Reading a minibinder's interface with a Streptomyces ABM domain-containing protein

A phenylalanine on a strand marks one side of this site on the target, an ABM domain-containing protein from Streptomyces. Beside it lie helices bearing acidic, basic and small nonpolar side chains. The binder is a helical protein of 85 residues.

Target sequence: MAGGYALVVRFTLRDSSAALQFDDLVAQTIEGIRTEAGTLVYAVHTPVDEPLVRVFYELYADRDAFEVHEDQVHTQRFLAAREVLLSNVEVTFLNELEDLSKRPGTEQS

Starting binder: DAELDRLEREAKNAYAEGRRKRGGEPDEYMDWSFRQLMRLARRLRELLRRIDEAGGEDEELKEQARIVRTGFKLFLREFRQYFVQ

Co-folded model of the target and the binder:
């Protein structure tokens, strides 16, 4: 099966203060993530009506690229520091169906 | 660090029990979770080594180690609750 490896992660924060701290931690982490060649998408969202929730969509070129991301110092610090802020985490691991997908950053045709 | 050694053993034991409860069947989330615990343990060992090399005077390294240690404990507790209990 050709295509990337992806995750959807739903984080529920303990309260508004934790949510602000979480966003700050993400802001500190994203600079390192932007340097990762194999990290194709790292998109952070709030659900429209759930202010204490953050939904991440992450797309990696392949499983090896995912492991490279997981091994980064900025990733491991994020993992460790976020735990006190969370009341829940839900992770869904995904195989990208590349032929059925449109990735961001494609050149204008 | 005796606490880190104990916590790492606890993580390995919890993973083994989670595997037994699943009859050895693959579980992507459990396997990923265990790999994260091992990455955090490795990171903490590296930080502790660097603190020793700095003679215990590097406050930034000590803060980073505190963050990782706390995160490890919380993540291990969640792992046990979800996969073992």
């Amino acid at each position: 099966m050709a295509g990337g490896y992806a995750l959807v992660v739903r984080f529920t924060l303990r309260d508004s203060s934790a949510a602000l701290q979480f966003d700050d931690l993400v802001a500190q982490t994203i600079e390192g993530i932007r340097t990762e060649a194999g990290t194709l998408v790292y998109a952070v969202h709030t659900p429209v009506d759930e202010p204490l929730v953050r939904v991440f969509y992450e797309l990696y070129a392949d499983r090896d690229a995912f492991e490279v991301h997981e091994d980064q110092v900025h990733t491991q610090r994020f993992l460790a520091a976020r735990e006190v802020l969370l009341s829940n985490v839900e992770v869904t691991f995904l195989n990208e169906l590349e032929d059925l997908s449109k990735r961001p950053g494609t050149e204008q045709s | 660090d005796a606490e880190l050694d104990r916590l790492e053993r606890e993580a390995k034991n919890a993973y083994a029990e989670g595997r037994r409860k699943r009859g050895g069947e693959p579980d992507e989330y459990m396997d990923w979770s265990f790999r994260q615990l091992m990455r955090l343990a490795r990171r903490l060992r590296e930080l502790l080594r660097r603190i020793d090399e700095a003679g215990g005077e590097d406050e930034e390294l000590k803060e980073q180690a505190r963050i990782v240690r706390t995160g490890f404990k919380l993540f291990l507790r969640e792992f046990r609750q979800y996969f073992v209990q």

All structures and binding effects here are computed, and none is measured. Each candidate is built on and compared with the baseline, the best design so far. Residues belong to the binder unless marked as the target's.

Problem: I67 rests against target A80 and A81. Which direction does predicted affinity move with I to L at position 67?

Solution: Downward, so the baseline stays. The candidate cannot be placed reliably on the target. Since the two side chains are the same size, their branching may matter.

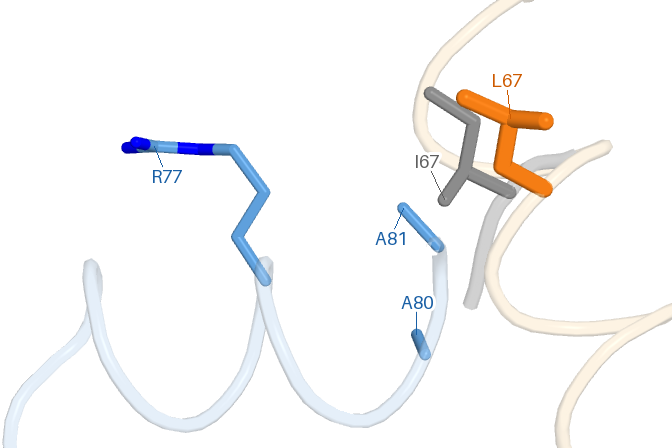
I to L at position 67 beside target R77, A80 and A81, with the old side chain gray, the new orange and the target's residues blue. Throughout, dashed lines are the polar contacts of just the one model drawn; only those that persist from model to model count as bonds in the text.

Problem: E28 hydrogen-bonds to target Y5, forms a salt bridge with target R63 and touches target F93. E78 sits near the like-charged target E83. Is E to Q at position 28, with E to A at position 78, an upgrade for predicted binding?

Solution: No, it's a large downgrade. No dependable bound arrangement emerges. Losing the salt bridge may contribute, but the two effects cannot be separated.

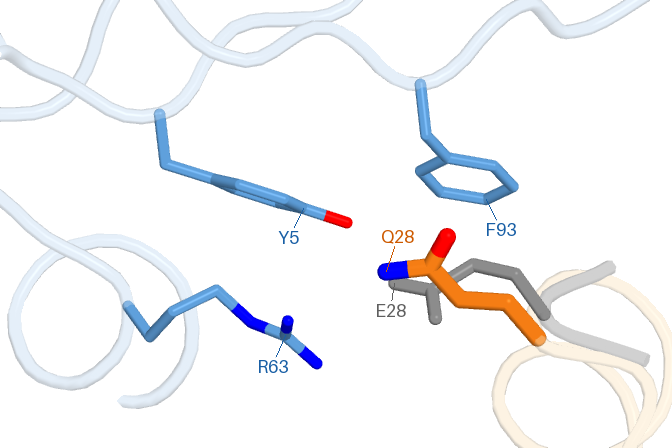
E to Q at position 28, laid onto the baseline's pose, with target Y5, R63 and F93.

Problem: R43 touches target V73. Is R to F at position 43 harmful or helpful to predicted binding?

Solution: Helpful, apparently, and F43 enters the baseline. The ring lies against target V73, Q76 and R77. Covering more of this helix probably outweighs the contact I67 loses with target A80.

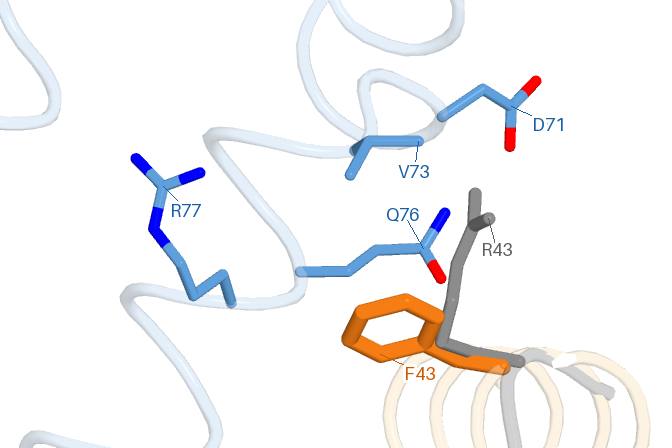
R to F at position 43, with target D71, V73, Q76 and R77.

Problem: Q36 hydrogen-bonds to target E70 and leans on target L79. Which way does predicted affinity move with Q to I at position 36?

Solution: Downward. Isoleucine still meets target L79 but cannot make the hydrogen bond, and L40 and F75 both lose that leucine. These losses seem to outweigh a new contact between W32 and target V91.

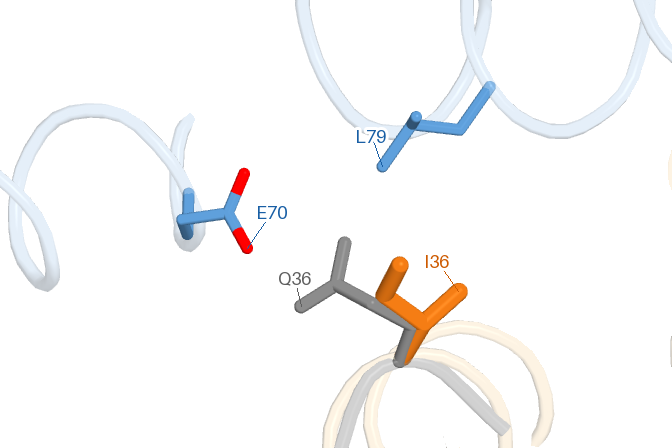
Q to I at position 36, with target E70 and L79.

Problem: Y29 covers target V91 and F93, while R42 grazes target D71. Is Y to W at position 29, with R to I at position 42, an upgrade for modelled binding?

Solution: No, it's a downgrade. W29 keeps tyrosine's contacts and adds target E90, while I42 has no lasting partner. The larger ring may fit poorly, or the positive charge near an acidic patch may be missed.

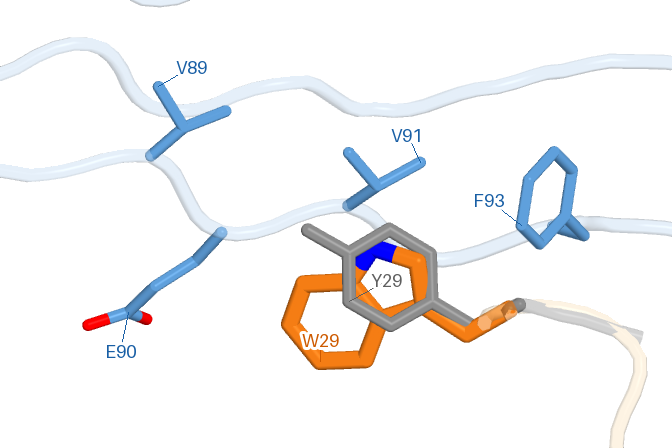
Y to W at position 29, with target V89, E90, V91 and F93.

Problem: W32 nestles against target F66 and F93 and hydrogen-bonds to target E70. F75 contacts target L79 and E83. Is W to Y at position 32, with F to L at position 75, predicted to harm or help?

Solution: To help, apparently, and both are carried forward. Y32 keeps the aromatic contacts and L75 keeps target E83, although positions 32 and 36 lose their hydrogen bonds to target E70. Smaller side chains may settle more easily, but neither replacement can claim the gain alone.

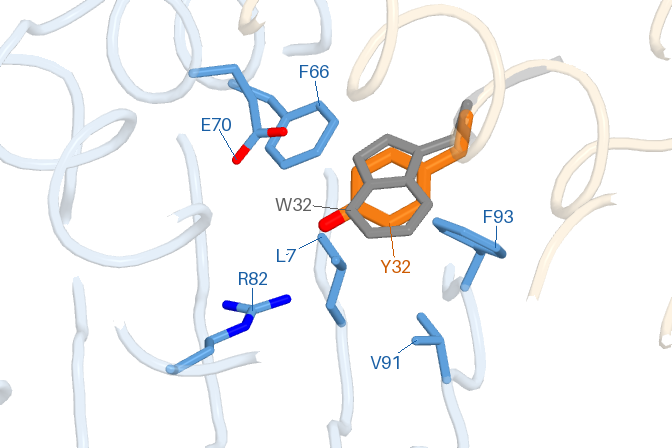
W to Y at position 32, with target residues including F66, E70 and F93.

Problem: L40 sits on target L79 and A80. Which direction does computed affinity move with L to F at position 40?

Solution: Downward. F40 has the same partners, and Y32 even gains packing and a hydrogen bond with target E70, so the contacts do not explain the loss.

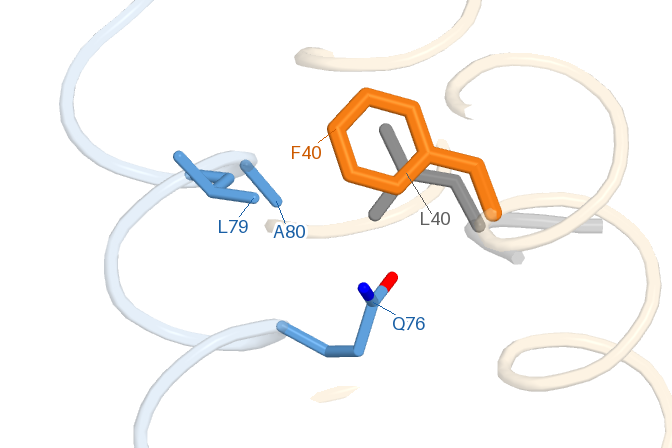
L to F at position 40, with target Q76, L79 and A80.

Problem: E28 engages target Y5, R63 and F93. R39 forms salt bridges with target E67 and D71 and lies along target E70. Is E to Q at position 28, with R to E at position 39, a predicted upgrade?

Solution: No, it's a downgrade. Q28 keeps target Y5 and F93 but loses its salt bridge, and E39 puts negative charge beside target E70 and D71. Poorer charge matching at either position is a likely cause.

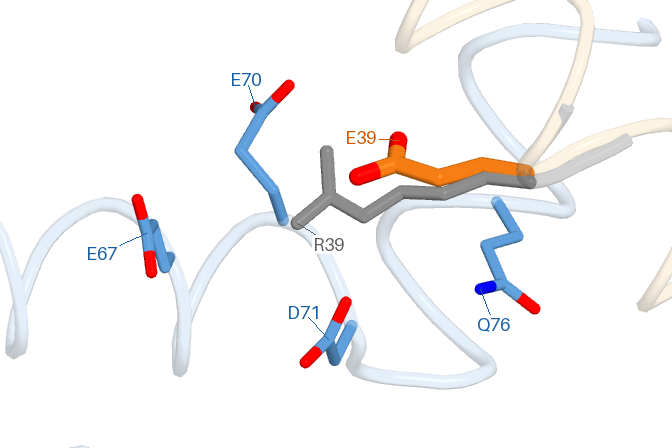
R to E at position 39, with target E67, E70, D71 and Q76.

Problem: Y29 contacts target V91 and F93, and I67 contacts target A80 and A81. Is Y to M at position 29, with I to M at position 67, harmful or helpful to predicted binding?

Solution: Neither, apparently, so the baseline stands. M29 keeps the same partners, M67 keeps only target A81, and Y32 gains a hydrogen bond to target E70. Flexible methionine may suit both places, or opposing effects may cancel.

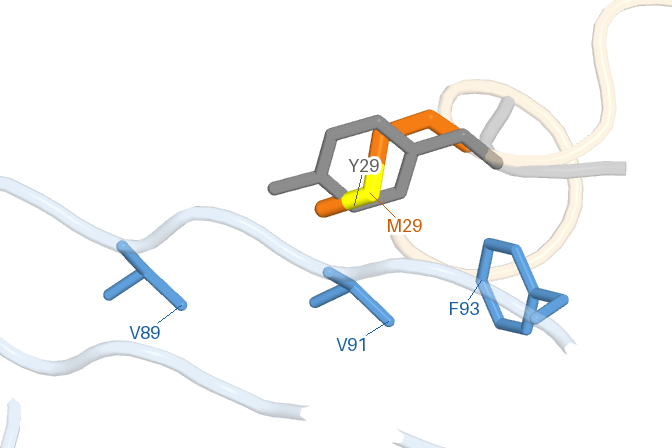
Y to M at position 29, with target V89, V91 and F93.

Problem: E28 meets target Y5, R63 and F93, while F43 covers target V73, Q76 and R77. Where does predicted affinity go with E to M at position 28 and F to S at position 43?

Solution: Sharply downward. M28 retains only target F93, and S43 just brushes target Q76. Y32 gains a hydrogen bond to target E70, which seems too little to offset the lost polar contacts and ring packing.

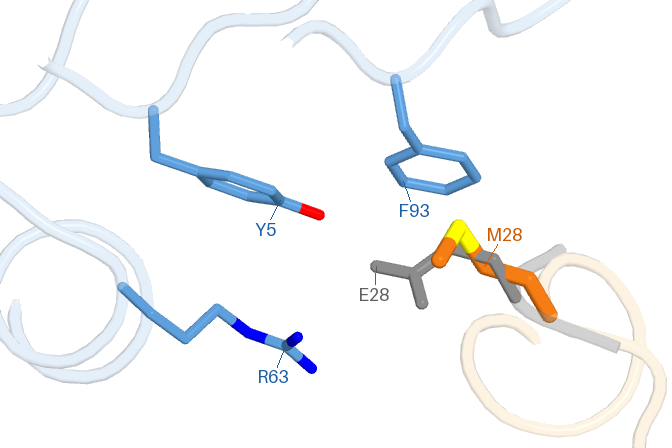
E to M at position 28, with target Y5, R63 and F93.

Problem: Y29 lies on target V91 and F93, and Q81 has no consistent partner on the target. Is Y to V at position 29, with Q to R at position 81, an upgrade for predicted binding?

Solution: Yes, it's an upgrade, and both join the baseline. V29 only skims tyrosine's partners, and R81 also finds no stable contact. The benefit may be indirect: Y32 now touches and hydrogen-bonds to target E70, and E78 is no longer close to target E83.

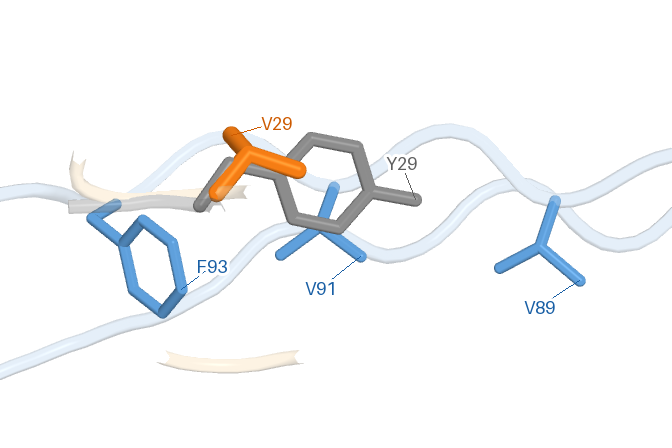
Y to V at position 29, with target V89, V91 and F93.

Problem: Y32 contacts target F66, E70 and F93, and F43 contacts target V73, Q76 and R77. Is Y to H at position 32, with F to N at position 43, harmful or helpful to modelled binding?

Solution: Harmful, apparently. H32 keeps the phenylalanines but loses target E70, hydrogen bond included, and N43 hardly reaches target Q76. Either smaller side chain may leave too much surface uncovered.

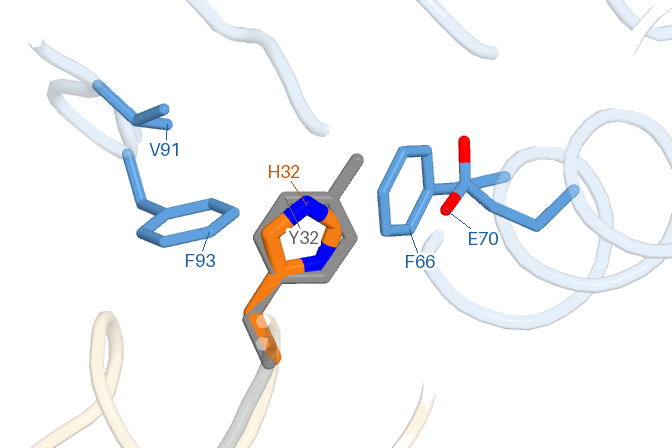
Y to H at position 32, with target F66, E70, V91 and F93.

Problem: I67 sits against target A80 and A81. Which direction does predicted affinity move with I to F at position 67?

Solution: Steeply downward. F67 only grazes target A80, and a new salt bridge from R42 to target D71 does not compensate. The rigid ring is probably too bulky to seat against these alanines.

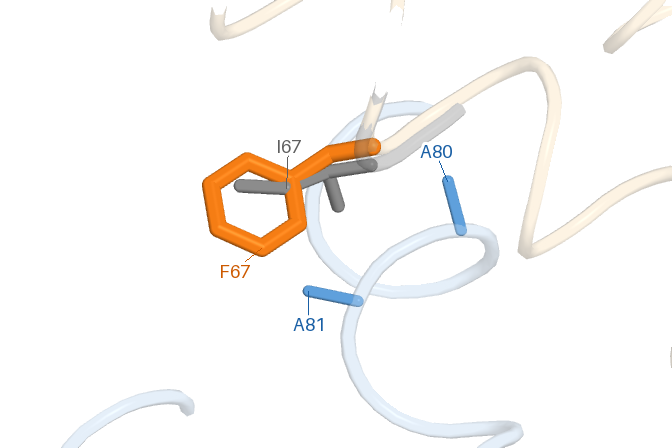
I to F at position 67, with target A80 and A81.

Problem: Y32 lies among target F66, E70 and F93, hydrogen-bonding to the glutamate. Is Y to K at position 32 an upgrade for computed binding?

Solution: No, it's a large downgrade, and the binder's placement becomes uncertain. Lysine could in principle pair with the glutamate, but the target's phenylalanines appear to need a ring against them.

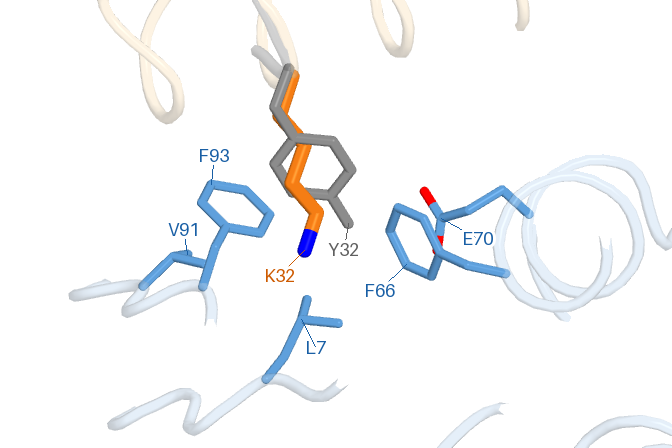
Y to K at position 32, laid onto the baseline's pose, with target L7, F66, E70, V91 and F93.

Problem: Y82 hydrogen-bonds to target N88. Is Y to K at position 82 harmful or helpful to predicted binding?

Solution: Helpful, apparently, and K82 is kept. It bonds to the backbone of target V89 instead. A charged amine on a flexible chain may be well suited to reaching a strand's carbonyl oxygen.

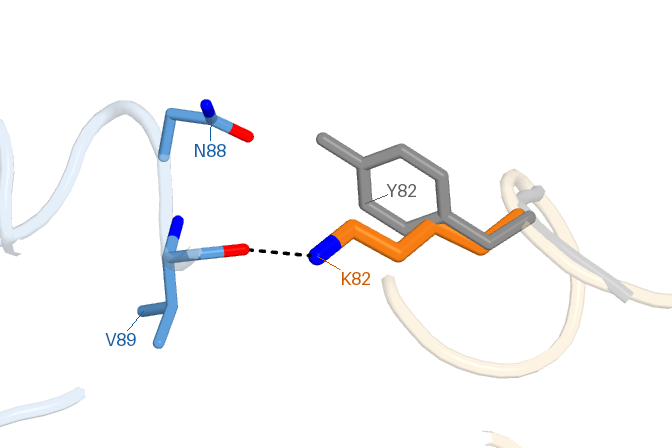
Y to K at position 82, with target N88 and V89.

Problem: R35 now sits near the like-charged target R63, and R42 brushes target D71. Which way does predicted affinity move with R to E at position 35 and R to K at position 42?

Solution: Nowhere much; it stays put, as does the baseline. E35 lies near target E67, perhaps trading one repulsion for another, and K42 gives up only a marginal contact.

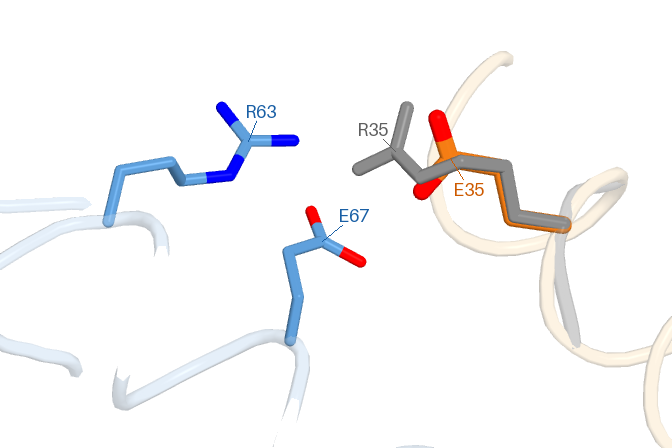
R to E at position 35, with target R63 and E67.

Problem: G71 makes glancing contact with target A80 and E83. Is G to A at position 71 an upgrade for predicted binding?

Solution: No, it's a downgrade. A71 presses on both residues, but F43 loses target V73 and I67 loses target A81. The added methyl group may wedge the surfaces apart.

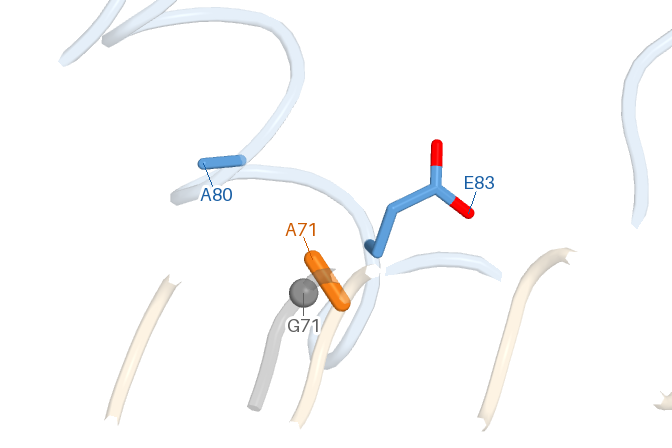
G to A at position 71, with target A80 and E83.

Problem: I67 rests on target A81. Is I to A at position 67 harmful or helpful to modelled binding?

Solution: Harmful, apparently. A67 loses that contact and scarcely reaches target A80, so it is probably too short to fill the space.

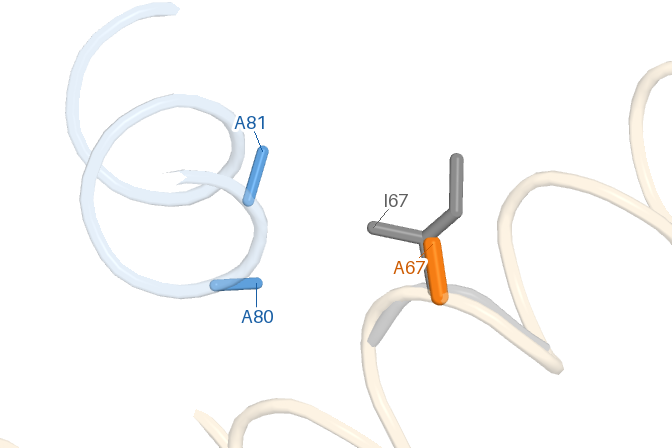
I to A at position 67, with target A80 and A81.

The best design overall carries V29, Y32, F43, L75, R81 and K82. It is predicted to bind far better than the start, and its interface is modelled with confidence.

Final binder: DAELDRLEREAKNAYAEGRRKRGGEPDEVMDYSFRQLMRLARFLRELLRRIDEAGGEDEELKEQARIVRTGFKLLLREFRRKFVQ

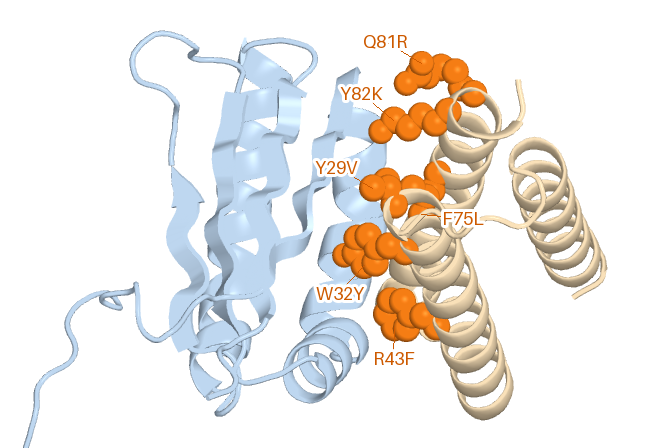
The final complex, with the target pale blue, the binder pale orange and side chains that differ from the start as orange spheres.

The predictions favor an aromatic ring at position 32 against target F66 and F93, with tyrosine also able to bond to target E70, and phenylalanine at position 43 across target V73, Q76 and R77. Between them, the best design keeps R39 paired with target E67 and D71. Lysine is favored at position 82, where it reaches the backbone of target V89.

Along target L79 to V84, the predictions favor a close fit, with glutamine at position 36, leucine at 40, isoleucine at 67 and glycine at 71. V68 and L74 also pack there but are untested. V29, L75 and R81 are supported only through paired replacements. The same holds for keeping E28, whose sole final contact is target F93.

The predictions argue against extra bulk at positions 40 and 71, a ring, leucine or alanine at 67, and lysine at 32. Less directly, they disfavor small polar side chains at 43 and negative charge at 39, facing the target's acidic helix.